# Side-chain edits at a nanobody interface with an HNH endonuclease

This site on an HNH endonuclease poses a problem of mixed chemistry. Lysines lie close to acidic residues, nonpolar side chains cluster on helices and a loop, and a terminal strand offers backbone hydrogen bonds. A binder must cover these surfaces without burying unpaired polar groups.

The target sequence, which may be one domain of the enzyme: MVKTYVKDGIEYTSSNHRMIYNPEFHFKHNKAWTLKDIAYLCGMWESTKKKDISLALGRTEGTCMSKVCGLKKRGEFNRYKRMFKEV

The starting binder, a 122-residue nanobody: QVQLVESGGGLVQAGGSLRLSCAASGRNFRDFTMGWFRQAPGKERDIVAAIHDDDGKGYYADSVKGRFTISRDNAKNTVYLQMNSLKPEDTAVYYCNALYFPLRSGSFGHSWGQGTQVTVSS

This is the structural model for those sequences.
């Protein structure tokens, strides 16, 4: 059982203070990943706070972390990272 | 090439309001996911709000939800940030960001504006 708390009407985990699934923030929860979202995830991963990436993508931090882990295990992470270019 | 130009920053008393604008150059603005970030002195740059190309709805950091509103006008290639009930903690340089947009190569670009200072005095 994960201990949680509520602050300003939003529920968080007690252990690491991450927002629990909330459809007002995580609007793509359980939706398929698009190429653009994967490119953003990988391109921003090493330079941006995970909670900011979570908000930008509309997915929980846990979902974003799991996706990156899977991509790195399959050797795909750097390919998607290179698809994301600062212009 | 995409260029982003912010405007509307300034000095305001706590409890006041400001409206930031970000004019984007480039084609296919409607395909851009746009956002606002801010950076206070000595701190990391943090997302404030985003407005997605998919649904046009604004999404916000918990620290500004209910006080700030992001919107876009695709005819004018402009994104806005309406900031109400401003607090001294909102003092920062605010950056417009094209979080991602498609490139002709099949890759995706992102781009930052130069920033506009917002200062909220108590």
């Amino acid at each position: 059982m994960v201990k949680t708390y509520v602050k300003d009407g939003i529920e968080y985990t007690s252990s690491n203070h991450r927002m629990i699934y909330n459809p007002e923030f995580h609007f793509k929860h359980n939706k398929a990943w698009t190429l653009k979202d994967i490119a953003y995830l990988c391109g921003m991963w090493e330079s941006t706070k995970k909670k900011d990436i979570s908000l930008a993508l509309g997915r929980t931090e846990g979902t974003c972390m799991s996706k990156v882990c899977g991509l790195k295990k399959r050797g795909e992470f750097n390919r998607y990272k290179r698809m994301f270019k600062e212009v | 090439q995409v260029q982003l130009v912010e405007s509307g920053g300034g000095l305001v008393q706590a409890g006041g309001s400001l409206r930031l604008s970000c004019a984007a150059s480039g084609r296919n603005f409607r395909d851009f996911t746009m956002g606002w970030f801010r950076q206070a002195p000595g701190k990391e740059r943090d997302i404030v709000a985003a407005i997605h190309d998919d649904d046009g709805k604004g999404y916000y950091a918990d620290s500004v939800k209910g006080r700030f509103t992001i919107s876009r006008d695709n005819a004018k290639n402009t994104v806005y940030l309406q900031m109400n009930s401003l607090k001294p903690e909102d003092t920062a340089v605010y950056y417009c960001n094209a979080l991602y947009f498609p490139l002709r190569s099949g890759s995706f670009g992102h781009s930052w504006g130069q920033g506009t200072q917002v200062t909220v005095s108590s």

All structures and binding outcomes here come from computation, not measurement. Numbering runs sequentially along each chain and follows no antibody scheme. Each mutant is made from, and compared with, the template, meaning the best design so far.

Initially, the binder's CDR3 loop pairs with the target's backbone from Met83 to Val87 and leans on the helix bearing Lys36 and Tyr40. CDR2 faces target Phe27 and Lys28, while framework Asp46 pairs with target Lys49 and framework Ile47 rests against target Leu55 and Ala56.

## The lysine-rich face and its nonpolar patches

With Asp54→Glu in CDR2 and Ser107→Asp in CDR3, the nanobody is predicted to bind far better. Asp107 keeps serine's packing against target Met83 and Lys85 and adds a salt bridge to that lysine. Glu54 retains the bridge to target Lys28, but loses the one to Lys36 and sits near the like-charged Asp37. The new charge pair is a plausible source of the gain, although neither edit is tested alone. This mutant becomes the template.

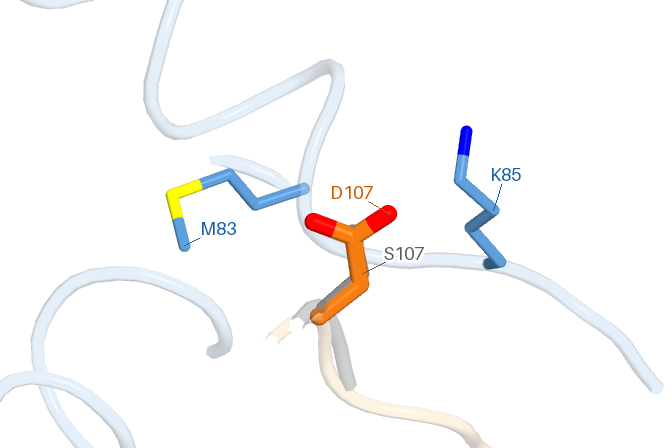
Ser107→Asp beside target Met83 and Lys85, with the old side chain in gray, the new one in orange and target residues in blue. Here and below, any dashes link polar atoms that lie close in one sampled model; the discussion ignores those that don't recur across predictions.

The mutant carrying Tyr59→Glu, Leu99→Ile and Ser111→Ala ranks far worse and yields no reliable model of the complex. In the template, Tyr59 lies against target Phe27, Leu99 against Tyr40 and Ala56, and Ser111 hydrogen-bonds to the Val87 backbone. Placing charge beside an aromatic ring, moving leucine's branch or removing the hydroxyl could each contribute.

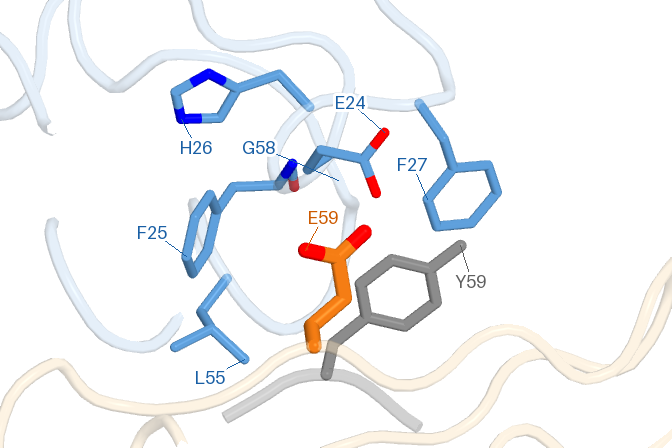
Tyr59→Glu near target Phe25, Phe27 and Leu55.

Predicted affinity falls sharply with Phe108→Val and Gly109→Gln. Val108 preserves the backbone pairing and still touches target Leu35, Lys36 and Ala39, but no longer packs against Met83. Gln109 adds contact with target Val87, while the framework loses its backbone hydrogen bond to target Asp52. Valine may be too small for the space that the ring fills.

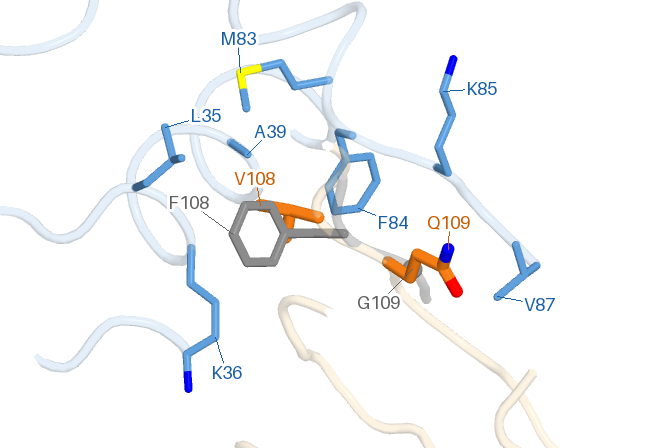
Phe108→Val and Gly109→Gln with target Leu35, Lys36, Ala39, Met83 and Val87.

Combining Leu99→Tyr with Phe108→Tyr gives a mutant that ranks far worse. Both tyrosines keep their predecessors' contacts, though binder Asp107 loses its bridge to target Lys85. The contacts explain little of so large a drop; one possibility is that a hydroxyl suits the largely nonpolar surroundings of position 108 poorly.

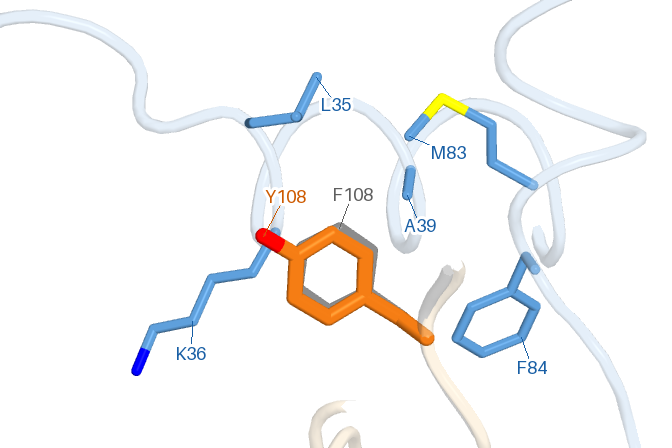
Phe108→Tyr among target Leu35, Lys36, Ala39, Met83 and Phe84.

Tyr59→Leu, Tyr100→Gly and Phe101→Pro leave predicted affinity about unchanged, and the template stays. Leu59 extends its packing from target Phe27 to Phe25 and Leu55. Gly100 gives up contact with target Tyr40 and a hydrogen bond to Asp37, and Pro101 leaves Val87. Either the two CDR3 rings matter little, or Leu59 and new hydrogen bonds to target Lys36 offset their removal.

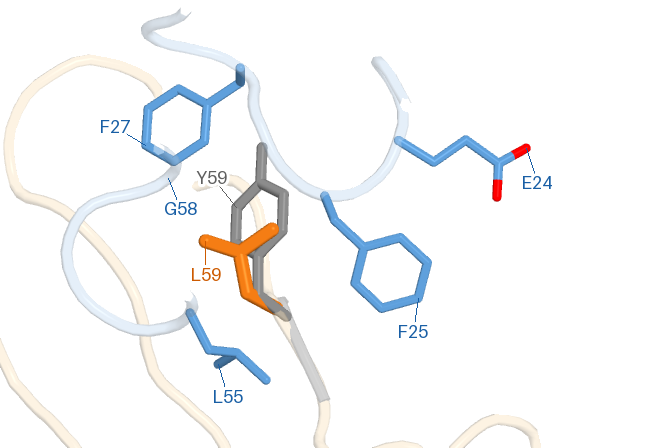
Tyr59→Leu beside target Phe25, Phe27 and Leu55.

After Leu99→Asn, Tyr100→Leu and Phe108→Lys, the binder is predicted to bind far worse, and its placement is uncertain. Two nonpolar side chains in the interface become polar. Lys108 would also bring positive charge next to target Lys36, a likely source of repulsion.

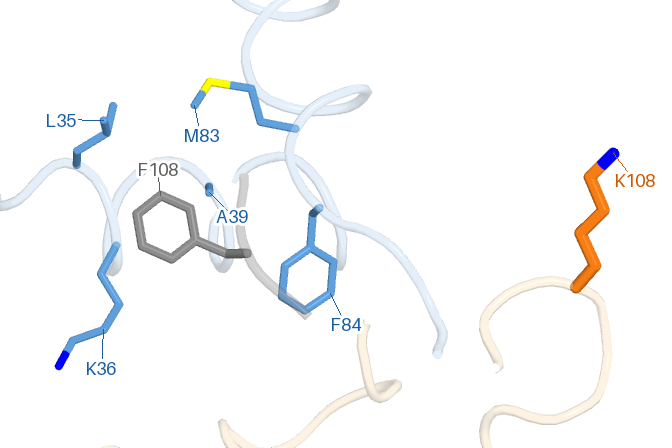
Phe108→Lys, laid onto the template's pose, near target Leu35, Lys36, Ala39 and Met83.

## The terminal strand and neighboring contacts

The Gly109→Leu, Ser111→Ala mutant ranks worse. Leu109 packs against target Lys85 and Val87, which glycine only grazes, but Ala111 cannot make serine's hydrogen bond to the Val87 backbone. Binder Glu54 also loses its bridge to target Lys28. The added packing apparently fails to repay these losses.

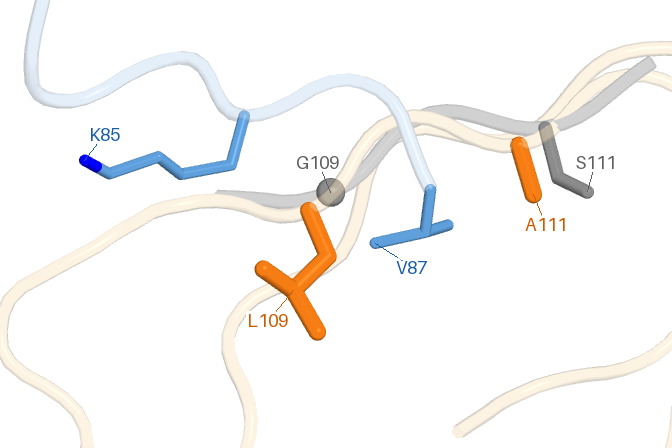
Gly109→Leu and Ser111→Ala beside target Lys85 and Val87.

Asp55→Thr with Ser111→Asn lowers predicted affinity greatly, leaving no trustworthy pose. Binder Asp55 only brushes target Phe27, so its contacts offer little explanation. Asparagine may be unable to reproduce serine's short hydrogen bond to the end of the target chain.

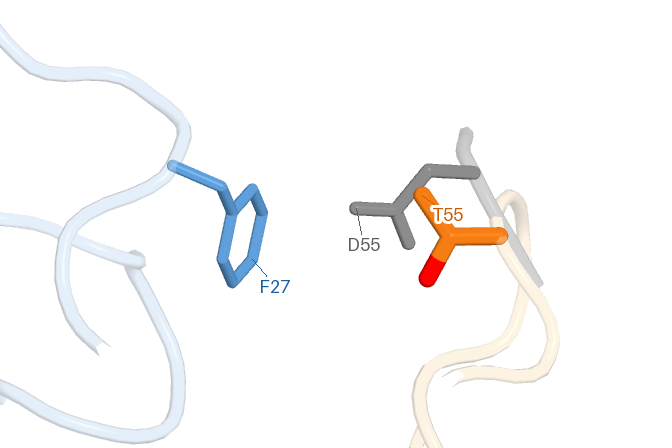
Asp55→Thr next to target Phe27.

A mutant with Asp53→Asn and Phe108→Tyr is predicted to bind far worse and cannot be placed reliably. Asn53 removes the charge that pairs with target Lys36. Tyr108 now appears in two poor mutants, which adds to suspicion of its hydroxyl without isolating it.

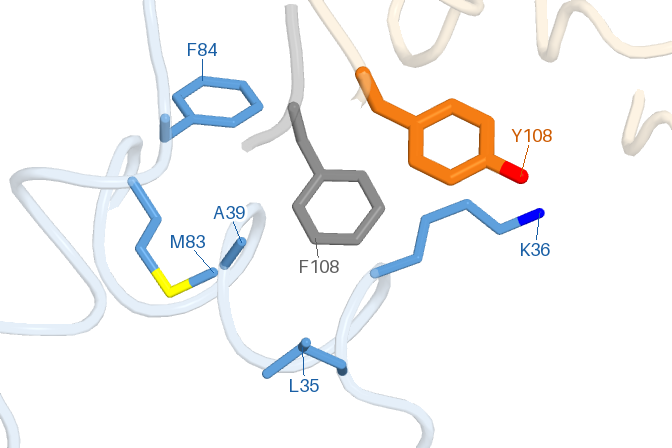
Phe108→Tyr, overlaid on the template's pose, with target Leu35, Lys36, Ala39 and Met83.

His110→Phe and Ser111→Tyr together rank far worse, with no dependable complex. In the template, His110 packs along target Phe84, Lys85 and Glu86, and its backbone pairs with Lys85 and Val87. Two adjacent bulky rings might crowd this pairing, and phenylalanine offers Glu86 no polar partner.

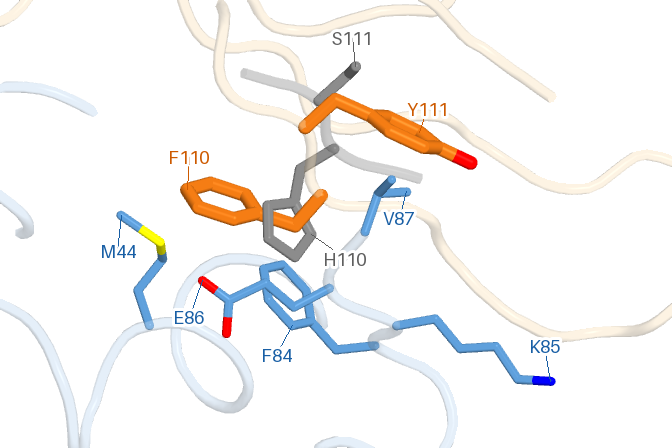
His110→Phe and Ser111→Tyr near target Met44 and Phe84 through Val87.

## The Phe27 loop and the Lys36–Tyr40 helix

Predicted affinity drops steeply with Tyr59→Ala, Leu99→Phe and Tyr100→Phe. Ala59 loses the packing against target Phe27. Phe99 trades target Ala56 for Lys36 and Phe84 while keeping Tyr40, and Phe100 leaves the helix for Val87. The uncovered Phe27 and the loss of binder Asp107's salt bridge may outweigh the new aromatic contacts.

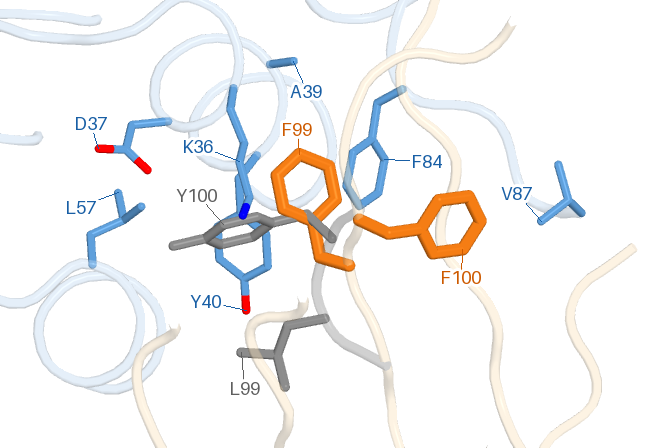
Leu99→Phe and Tyr100→Phe with target Lys36, Asp37, Tyr40, Phe84 and Val87.

The mutant with Tyr59→Gln, Tyr100→Leu and Phe101→Met also ranks far worse. Gln59 packs against target Phe25 and Phe27 and hydrogen-bonds to the Glu24 backbone, but Leu100 and Met101 make little contact, and binder Glu54 parts from target Lys28. Since an earlier mutant tolerates losing both CDR3 rings, their absence alone is an incomplete explanation.

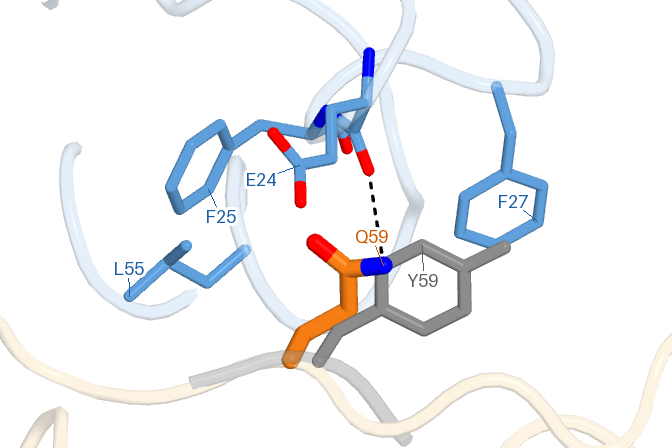
Tyr59→Gln beside target Glu24, Phe25, Phe27 and Leu55.

With Phe108→Trp and His110→Met, the nanobody is predicted to bind far worse, and no convincing pose emerges. Both positions supply backbone hydrogen bonds to the target strand. Tryptophan may overfill the space between target Lys36 and Met83, while methionine removes a polar group beside Glu86.

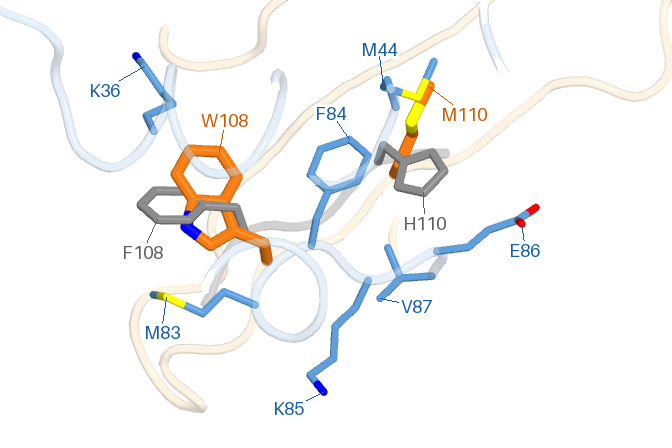
Phe108→Trp and His110→Met, placed on the template's pose, near target Lys36, Met83, Phe84 and Glu86.

Asp31→Tyr in CDR1, Tyr59→Val and Phe108→Ala produce a large fall in predicted affinity and an uncertain complex. Binder Asp31 has no persistent contact in the template, so shrinking the other two side chains is the easier explanation. Ala108 in particular would leave the site at target Leu35, Ala39 and Met83 mostly empty.

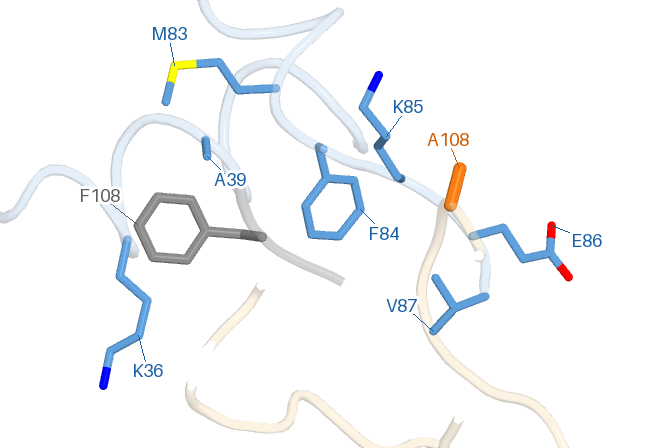
Phe108→Ala, superimposed on the template's pose, with target Lys36, Ala39 and Met83.

The pair Glu54→Asp and Tyr59→Trp ranks far worse. Trp59 keeps target Phe27 and adds Leu55 and Ala56, whereas the restored Asp54 makes no lasting contact, forfeiting the Lys28 bridge. Aspartate does reach that lysine in the starting design, so its shorter length is not the whole story; the larger ring may shift CDR2.

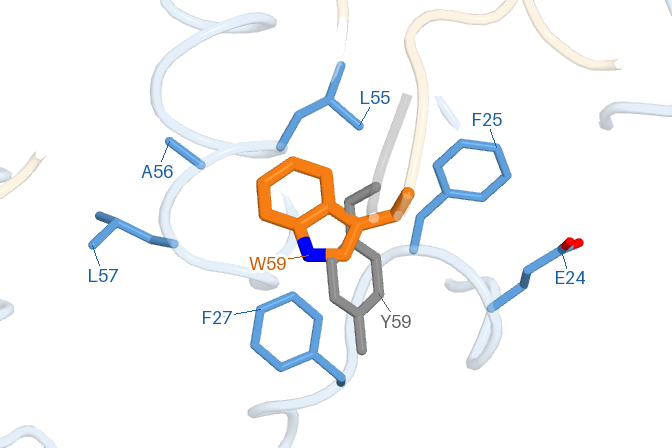
Tyr59→Trp against target Phe27, Leu55 and Ala56.

Leu99→Tyr with His110→Asn is predicted to bind better. Tyr99 exchanges target Ala56 for packing against Lys36 and Phe84, keeps Tyr40, and hydrogen-bonds to the backbone of Lys36 and Tyr40. Asn110 preserves the strand pairing and adds a hydrogen bond to target Glu86, as does binder Trp112. Binder Tyr100 loses its helix contacts. Tyr99 makes no such hydrogen bonds alongside Tyr108, so its value seems to depend on its neighbors. Both edits enter the template.

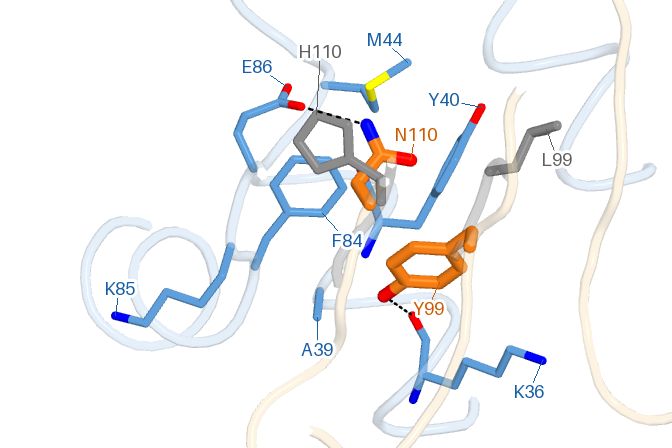
Leu99→Tyr and His110→Asn with target Lys36, Tyr40, Phe84 and Glu86.

On this template, Tyr99→Trp and Asp107→Glu rank far worse. Trp99 packs against target Tyr40 and Ala56, losing Phe84 and both hydrogen bonds to the helix. Glu107 still touches target Lys85 but loses the salt bridge and the Met83 contact. Both larger side chains appear to miss the geometry of their predecessors.

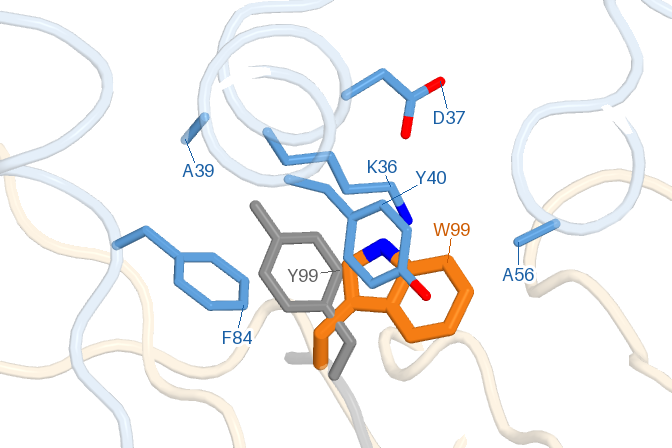
Tyr99→Trp among target Lys36, Tyr40, Ala56 and Phe84.

Predicted affinity falls heavily with Asp31→Asn and Tyr99→His, and the complex is poorly defined. In the template, binder Asp31 makes a backbone hydrogen bond to target Lys36. Asparagine could keep that bond but removes a favorable nearby charge, and histidine is probably too short to reproduce tyrosine's contacts.

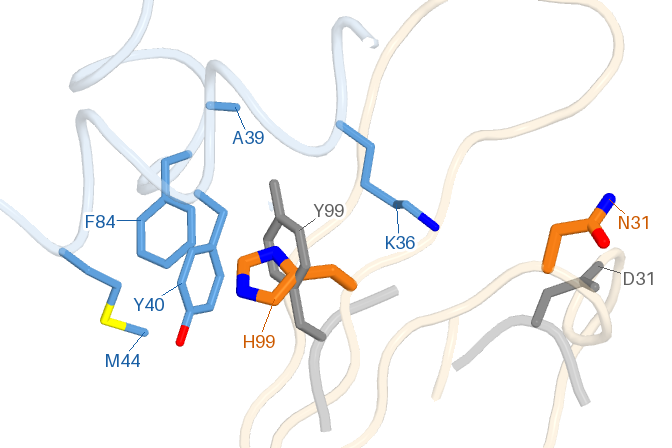
Asp31→Asn and Tyr99→His near target Lys36, Ala39, Tyr40 and Phe84.

The mutant with Thr33→Lys in CDR1, Tyr59→Asn and Gly109→Lys ranks better. Where threonine only skims target Lys36, Lys33 lies against Tyr40 and hydrogen-bonds to the Ala56 backbone. Asn59 gives up target Phe27 but packs against Phe25 and Leu55 and hydrogen-bonds to both backbones. Lys109 rests on target Val87. Binder Asp53 gains Phe27 packing and a bridge to Lys28, while Asp107 loses its bridge. The new backbone contacts may account for the gain, though no edit is isolated. All three are carried forward.

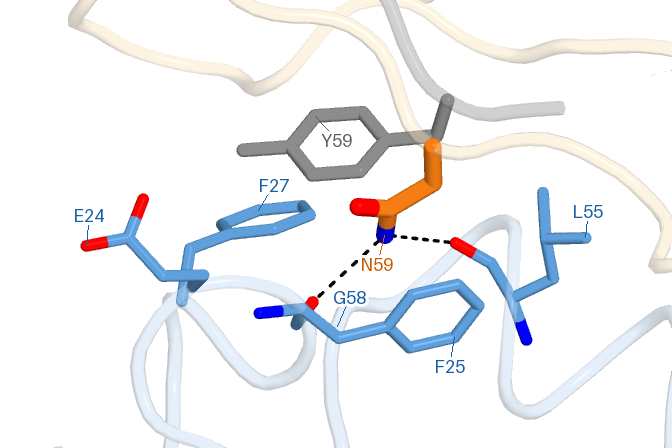
Tyr59→Asn beside target Phe25, Phe27 and Leu55.

## The interface as a whole

The best design overall: QVQLVESGGGLVQAGGSLRLSCAASGRNFRDFKMGWFRQAPGKERDIVAAIHDEDGKGNYADSVKGRFTISRDNAKNTVYLQMNSLKPEDTAVYYCNAYYFPLRSGDFKNSWGQGTQVTVSS

It combines Thr33→Lys, Asp54→Glu, Tyr59→Asn, Leu99→Tyr, Ser107→Asp, Gly109→Lys and His110→Asn. It is predicted to bind far better than the starting nanobody, with a confidently modelled interface in which Glu54 now pairs with target Lys31.

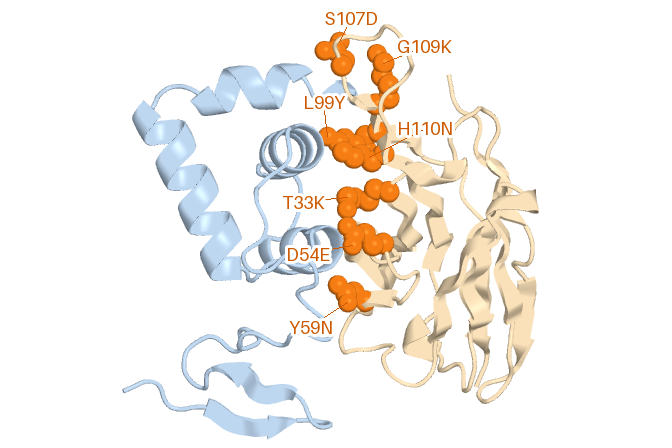
The final complex, with the target in pale blue, the binder in pale orange and side chains that differ from the start as orange spheres.

The predictions favor a CDR3 that pairs with the target's terminal strand through positions 108 and 110. Phenylalanine suits 108, against target Leu35, Lys36 and Ala39; every mutant with a smaller, larger, hydroxylated or charged replacement ranks far worse, although each carries other edits. Asparagine at 110 gives target Glu86 a polar partner, and tyrosine at 99 both packs against the helix and bonds to its backbone. Serine is best retained at 111, whereas the rings at 100 and 101 seem less essential.

Around this core, the models favor acidic residues at 53, 54 and 107 facing the target's lysines, even though individual salt bridges shift or disappear. Lys33 and Asn59 combine packing with hydrogen bonds to the target backbone, and the unedited Asp46 and Ile47 provide framework support. The changes to avoid, on these predictions, are replacing Phe108, crowding 110 and 111 with rings, and adding bulk at the expense of well-placed polar contacts.